Side-chain replacements in a minibinder against a HIT family hydrolase

The starting design is a 68-residue minibinder that lays two helices across a largely loop-built surface of its target, a member of the group comprising diadenosine tetraphosphate (Ap4A) hydrolase and other HIT family hydrolases. All structures and binding outcomes here are computed, not measured.

Target sequence: MKKEDCIFCKIAGGEIPSNTIYENSEFKVIMDIAPASKGHVLIIPKEHFKDIYEIDAITAGKLFQLATVVARALKEVLHCDGLNVLQNNGLIAGQTVYHFHMHLIPRYEGDDVTIGWKEHSTEDIDMEQLRQDIKKAL

Starting design: GPLTPAERRRLRIAERHYRYLERKYAAYIELFRKRLPGSENFEASVAKLRAFAARELRSFAREYGVKV

Backbone model:
């Protein structure tokens, strides 16, 4: 399904040009036009899914299979020291375009990419109750 | 009324995302201009892309309360 007011639908459909490195009937892999690091790419389904809650499991699985192929190519070409695979859902988590997309962000010693968190104690968390609650909702 | 600390934090995040989207759309418009010059309706196509970007940015700003 294509959404008329979505930039990534237009990019995946070819209406807006991109630095495409791979394309099939379901996905387009493009260079991020405002990259976090050298070689930052996006994997974008051609069908419009807003986020991880909308994408179906089969499409999500195929997307991740493609991600493993793309990641290997990035490592071979760029000789990056690491790689982040990142998919954001919601404003607070950093989602800026509301069309599901996976980032592959090459990492280099001394780079300025900021991905991380402050570690917190579990002291104030009832871990067993939380574990059971999540398990029950599956 | 004044925003709570949590609301102010969300607004700052939304403002950063708006500026990021603004830069991203500008970059895509520039890529479009570089890759597709000389088409019969080139300037009309550029105008359409600019109008689309403007609508998307206004929609984002309205939804999250970003002042532009």
């Amino acid at each position: 399904m294509k959404k008329e007011d979505c930039i990534f639908c237009k990019i995946a459909g070819g209406e807006i040009p991109s630095n495409t490195i791979y394309e099939n009937s379901e996905f387009k892999v493009i260079m991020d036009i405002a990259p976090a690091s050298k070689g930052h790419v996006l994997i974008i389904p051609k069908e419009h899914f807003k986020d991880i809650y909308e994408i179906d499991a089969i499409t999500a699985g195929k997307l991740f299979q493609l991600a493993t192929v793309v990641a290997r190519a990035l490592k071979e070409v760029l000789h990056c020291d690491g790689l982040n695979v990142l998919q954001n859902n919601g404003l607070i988590a950093g989602q800026t375009v509301y069309h599901f997309h996976m980032h592959l962000i090459p990492r280099y010693e001394g780079d300025d990419v900021t991905i991380g968190w402050k570690e917190h104690s579990t002291e104030d968390i009832d871990m067993e109750q939380l574990r059971q609650d999540i398990k029950k909702a599956l | 009324g004044p925003l709570t600390p949590a609301e102010r934090r969300r607004l700052r995040i939304a403002e950063r995302h708006y500026r990021y989207l603004e830069r991203k759309y500008a970059a895509y418009i520039e890529l479009f201009r570089k890759r597709l010059p000389g088409s019969e309706n080139f300037e009309a196509s550029v105008a359409k892309l600019r109008a689309f970007a403007a609508r998307e940015l206004r929609s984002f700003a309205r939804e999250y309360g970003v002042k532009v």

The binder's first helix runs from target Leu91 and Ile92, past Thr96 and Ile33, to Pro17, Ser18 and Asn19. Its second helix covers target Asp5, Cys6, Ile7, Lys10 and Ile16 and reaches Tyr98. Each design makes one replacement in the current lead, initially the starting design, and is compared with that lead.

E56H leaves predicted affinity essentially unchanged and is not kept. Glu56, in the binder's second helix, lies against the like-charged target Asp5. Histidine removes that pairing but only grazes target Thr96, so relief of repulsion may be offset by lost packing.

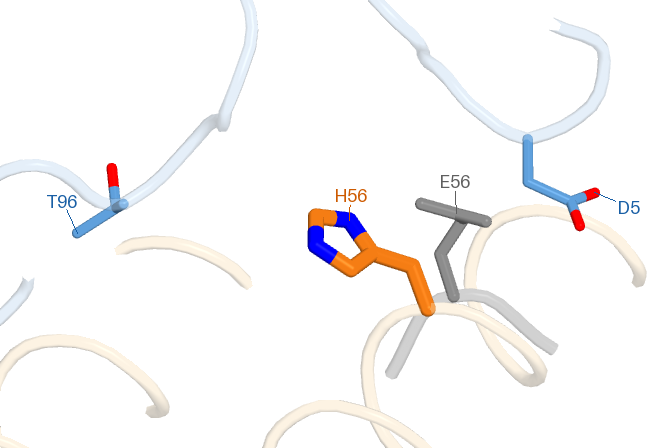
E56H beside target Asp5 and Thr96, with the old side chain in gray, the new one in orange and target residues in blue. Only one of the repeated predictions is pictured each time, with dashes for its possible hydrogen bonds; the text goes by what most predictions agree on, which may be fewer bonds.

With Y25F, the modelled interface is about as good as before, and tyrosine stays. Binder Tyr25 rests on target Ile7 from the first helix. The hydroxyl may be dispensable, although the phenylalanine design cannot be placed reliably enough to confirm that the ring keeps this contact.

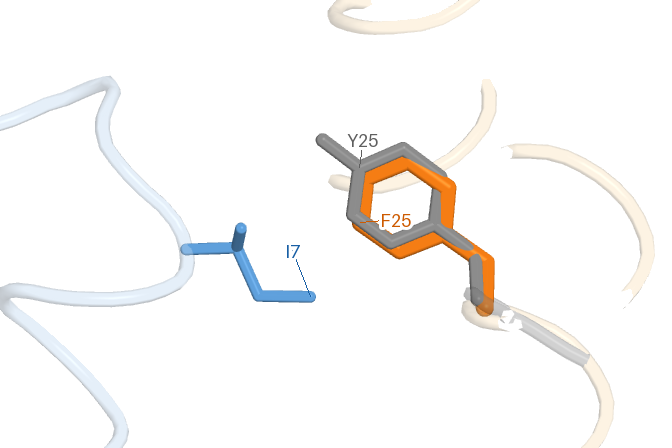
Y25F with target Ile7.

L36F has no appreciable effect on predicted affinity and is set aside. Leu36, at the end of the binder's first helix, touches target Pro17. Phenylalanine preserves the nonpolar character, but its contacts are uncertain.

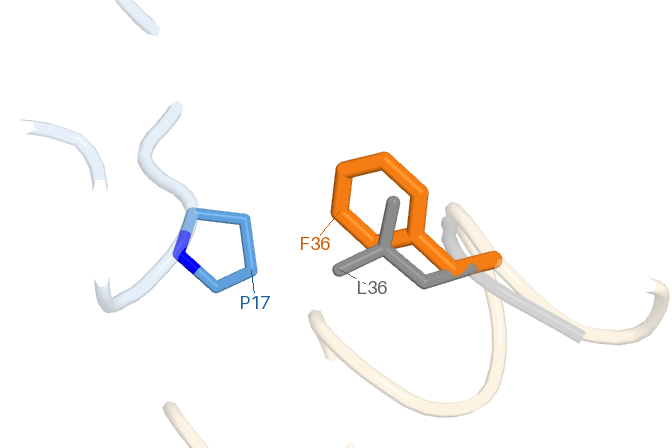
L36F with target Pro17.

R10V is predicted to destabilize the complex and is dropped. Early in the first helix, binder Arg10 lies against target Ile92. Valine may be too short to replace arginine's long aliphatic stem and is less suited to a helix, though no dependable structure is available to check this.

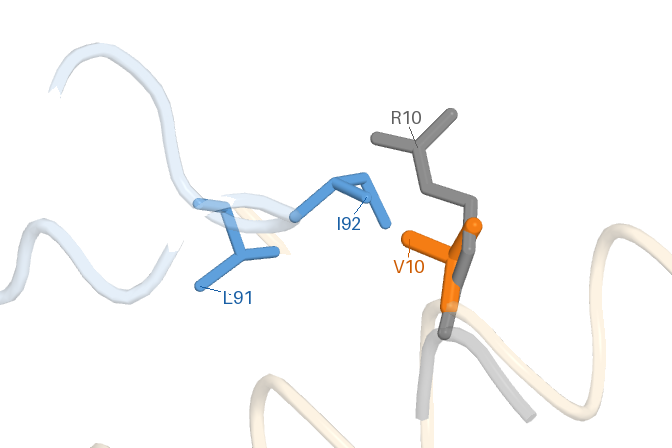
R10V near target Leu91 and Ile92.

Predicted affinity decreases with A14W, so alanine remains. The methyl group of binder Ala14 sits against target Leu91. The new design's placement is unresolved, but an indole ring plausibly needs more room than this close approach of the first helix allows.

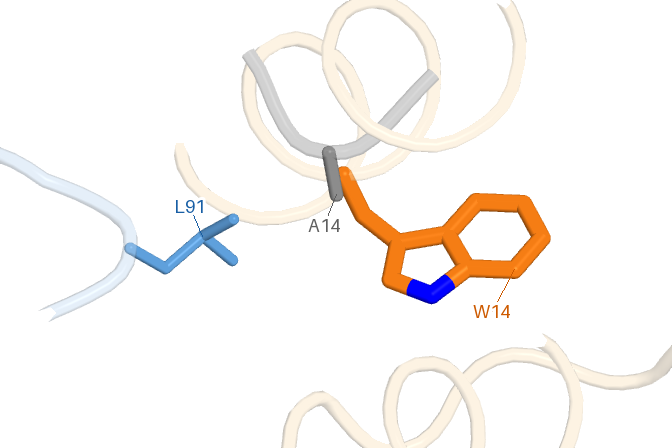
A14W with target Leu91.

N41D neither improves nor worsens the modelled interface noticeably and is not adopted. Position 41 lies in the loop between the binder's helices, where neither asparagine nor aspartate makes lasting contact with the target.

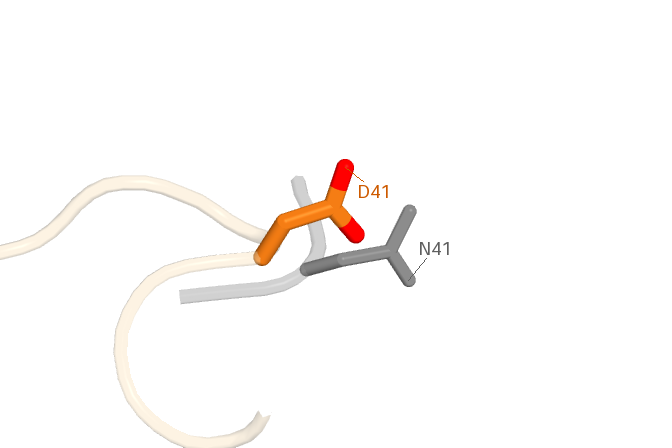
N41D, with no target residue near enough to be drawn.

The modelled interface deteriorates with L21V, and leucine is retained. Binder Leu21 reaches target Thr96 from the middle of the first helix. The shorter, beta-branched valine may fail to span that gap, a tentative reading because this design has no well-defined binding position.

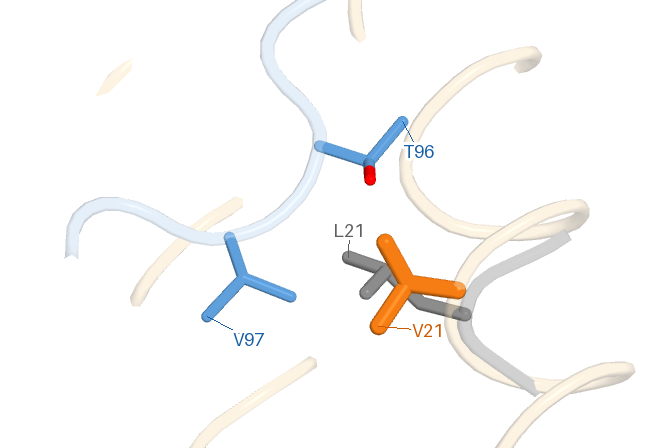
L21V near target Thr96 and Val97.

With E56M, predicted affinity increases sharply, and this design becomes the current lead. Binder Met56 lies against target Asp5 as glutamate did, but without the negative charge. Since histidine also removed the charge and brought no gain, the benefit probably comes from combining that relief with a flexible side chain that still packs.

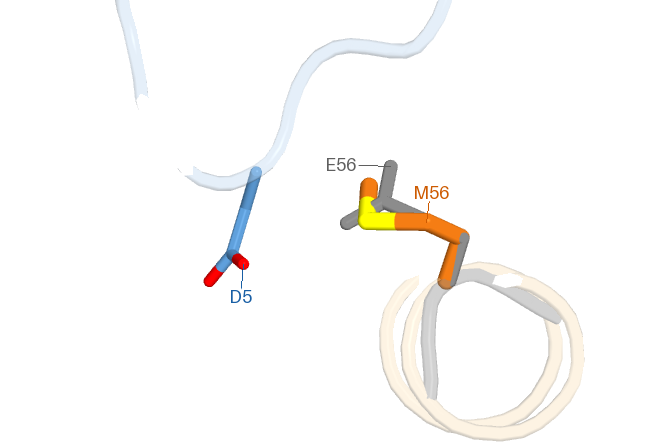
E56M with target Asp5.

F32W decreases predicted affinity and is not kept. Phe32, in the binder's first helix, contacts target Pro17, while tryptophan touches both Pro17 and Ile16. The wider contact does not explain the loss, though the larger ring may fit less comfortably.

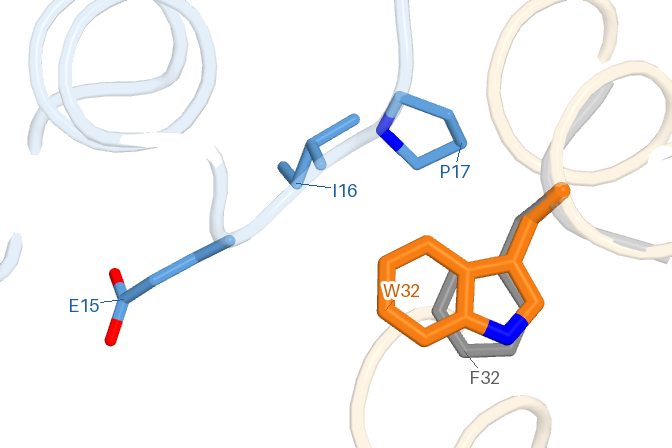
F32W near target Glu15, Ile16 and Pro17.

Y64H is predicted to stabilize the complex and joins E56M in the current lead. Near the end of the second helix, binder Tyr64 packs against target Leu91 and Tyr98 and hydrogen-bonds to the latter. Histidine keeps the Leu91 contact and the hydrogen bond while giving up the packing against Tyr98. The smaller ring may allow that bond to form with less crowding.

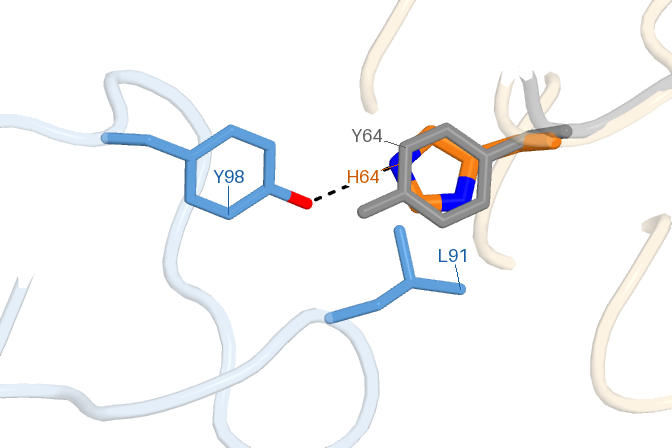
Y64H with target Leu91 and Tyr98.

With M56R, the modelled interface deteriorates, and methionine stays. In the current lead, binder Met56 rests on target Ile7. Arginine instead lies along target Asp5, forming a salt bridge and a hydrogen bond to its backbone. These polar interactions, which compete with water, appear to be worth less here than methionine's nonpolar packing.

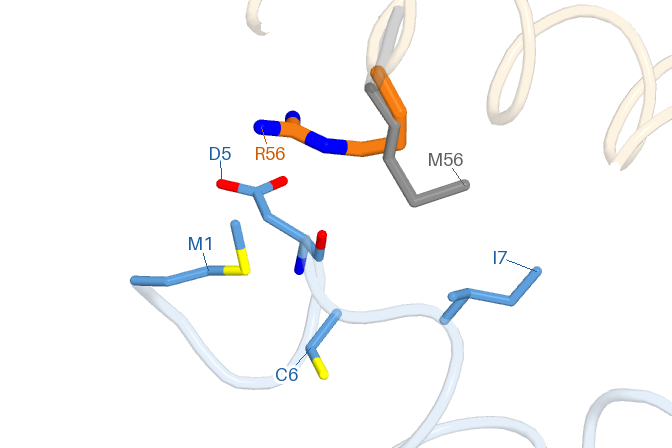
M56R among target Met1, Asp5, Cys6 and Ile7.

Y28E is predicted to destabilize the complex severely and is discarded. From the first helix, binder Tyr28 contacts a hydrophobic cluster of target Ile7, Ile11, Ile16 and Ile33. The glutamate design cannot be positioned with confidence, but losing the ring and bringing a charge to those isoleucines would both be expected to cost heavily.

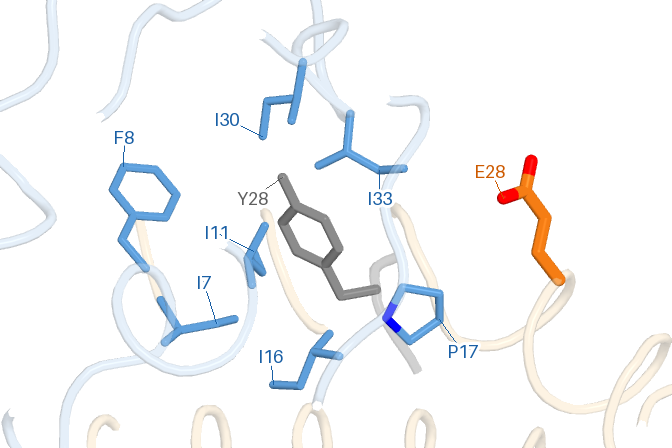
Y28E laid onto the earlier design's pose, with target Ile7, Phe8, Ile11, Ile16, Pro17, Ile30 and Ile33.

Predicted affinity holds roughly steady with R55N, and the current lead stands. Arg55, in the binder's second helix, forms a salt bridge with target Asp5, whereas asparagine makes no persistent contact. Binder Phe52 also loses touch with target Ile16. Neither interaction seems essential in this setting.

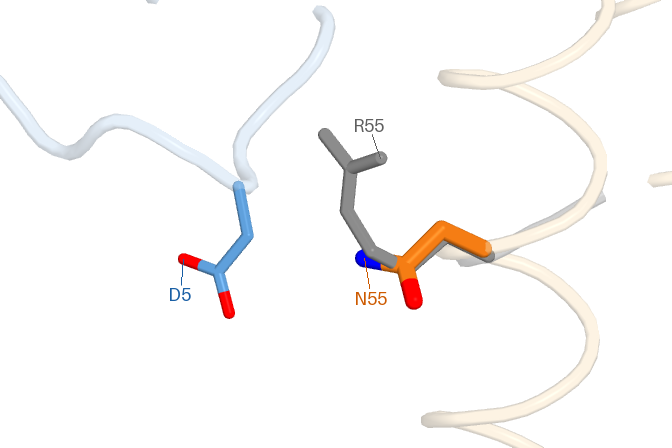
R55N with target Asp5.

L49K causes a large decrease in predicted affinity and is not carried forward. Binder Leu49 covers target Ile16 from the second helix. Lysine would bring a charge to that nonpolar contact, a likely cause of the loss, although the resulting arrangement is uncertain.

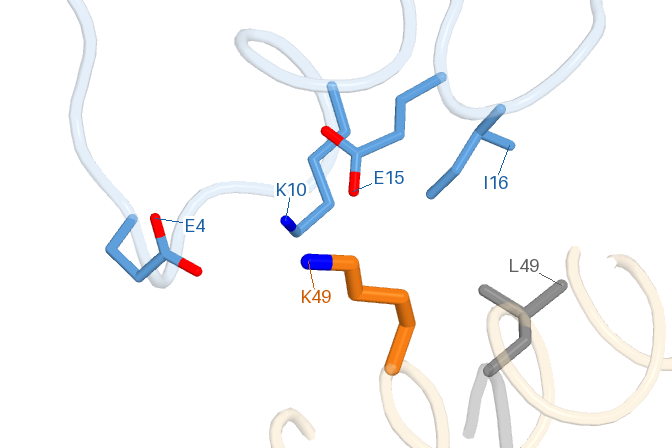
L49K laid onto the earlier design's pose, with target Glu4, Lys10, Glu15 and Ile16.

The modelled interface deteriorates greatly with F52S, which is dropped. Phe52, in the binder's second helix, spreads across target Asp5, Cys6, Ile7, Lys10 and Ile16. Serine merely brushes target Glu4, Asp5 and Lys10, suggesting that a small polar group leaves most of this patch uncovered.

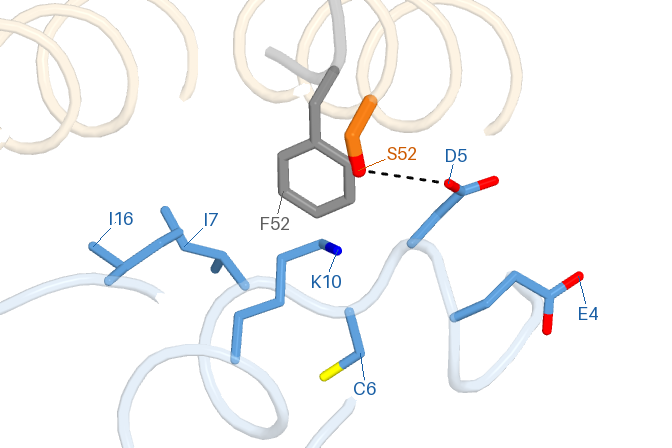
F52S among target Glu4, Asp5, Cys6, Ile7, Lys10 and Ile16.

With F52V, predicted affinity decreases steeply, and phenylalanine remains. Of the ring's contacts, valine keeps only target Lys10, and a new contact between binder Met56 and target Cys6 does not compensate. Taken with serine, this suggests that the position needs a broad side chain and that hydrophobicity alone is insufficient.

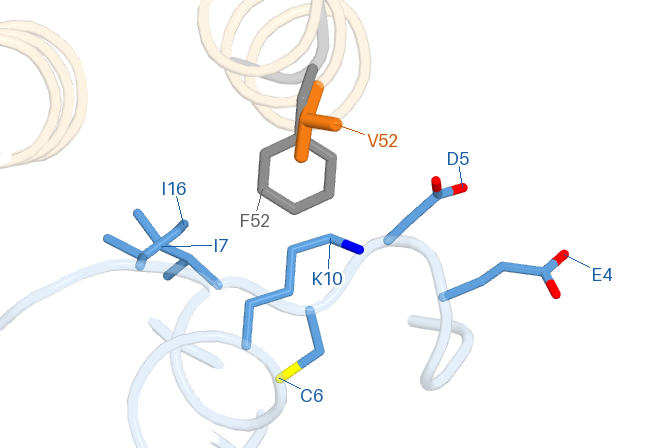
F52V among target Glu4, Asp5, Cys6, Ile7, Lys10 and Ile16.

R35F is predicted to destabilize the complex, so arginine is retained. Late in the first helix, binder Arg35 hydrogen-bonds to target Asn19 and to the backbone of target Ser18. Phenylalanine can make neither bond, and its packing against target Pro17 is apparently a poor exchange.

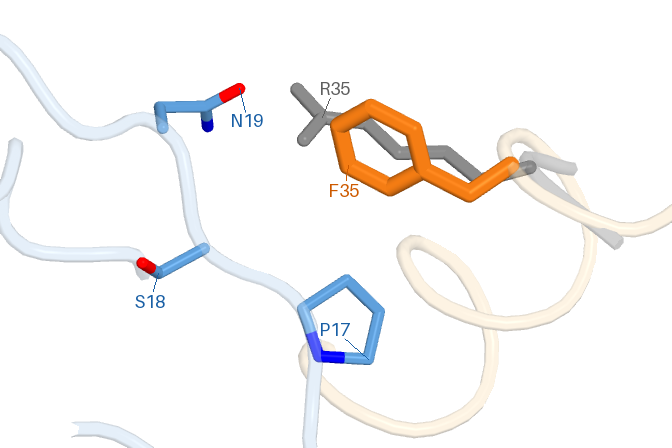
R35F with target Pro17, Ser18 and Asn19.

The modelled interface improves with P37A, which enters the current lead. Neither residue at this binder loop position holds a contact with the target. Elsewhere, binder Arg35 gains packing against target Pro17, while binder Tyr28 and Phe52 lose contact with target Ile16. These shifts do not clearly explain the gain, but removing proline's backbone constraint may let the end of the first helix settle differently.

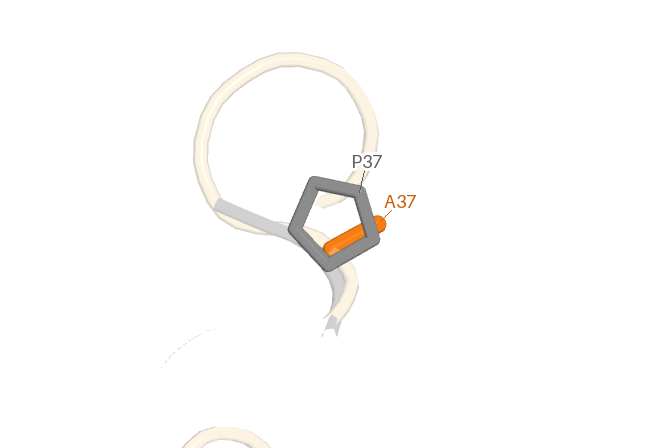
P37A, with no target residue near enough to be drawn.

K24L increases predicted affinity and is carried forward. Lys24, in the binder's first helix, forms a salt bridge with target Asp32 and lies against Ile33 and Ala34, whereas leucine only skims target Ile33 and Val97. Binder Ile13 and Tyr28 regain contact with target Leu91 and Ile16, respectively, while binder Phe52 loses target Cys6 and binder Met56 loses target Ile7. Leucine's own contacts do not account for the gain, which may reflect a small reseating of the helices.

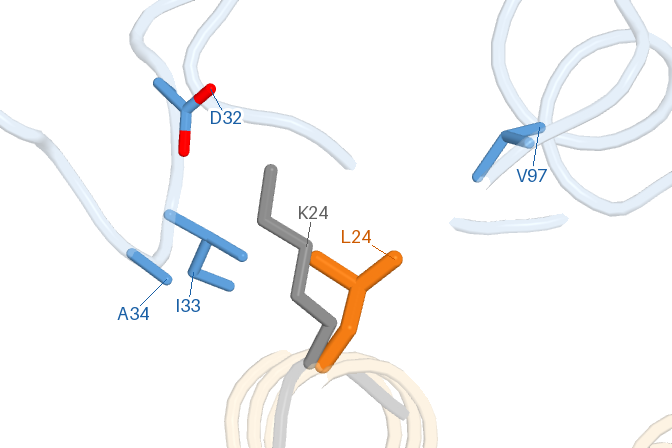
K24L near target Asp32, Ile33, Ala34 and Val97.

The best design overall carries K24L, P37A, E56M and Y64H. Its predicted affinity is far higher than that of the starting design, and its interface is modelled with confidence.

Final design: GPLTPAERRRLRIAERHYRYLERLYAAYIELFRKRLAGSENFEASVAKLRAFAARMLRSFAREHGVKV

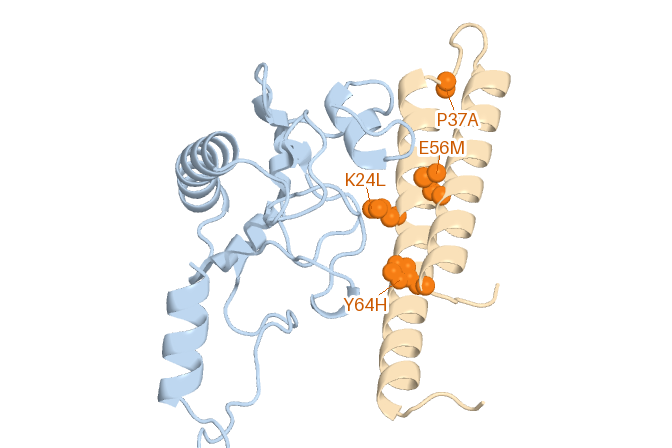
The final complex, with the target in pale blue, the binder in pale orange and side chains that differ from the start as orange spheres.

Against this target, the predictions favor a hydrophobic core in which binder Tyr28, Leu49 and Phe52 cover the surface around target Ile7 and Ile16. The aromatic rings at 28 and 52 and the leucine at 49 are best preserved, since a charge at 28 or 49, or a small residue at 52, brings the largest predicted losses. At binder position 56, beside target Asp5, flexible and uncharged methionine is preferred to glutamate, histidine or arginine.

Around that core, the predictions favor a binder with long side chains at 10 and 21 rather than valine, alanine at 14 and phenylalanine at 32 rather than tryptophan, and hydrogen bonding from Arg35 and His64. They also prefer leucine to lysine at 24 and alanine to proline at 37, although neither makes substantial contact. Salt bridges are a poor guide on this surface, as those from binder positions 24, 55 and 56 offer no predicted advantage over leucine, asparagine and methionine, respectively.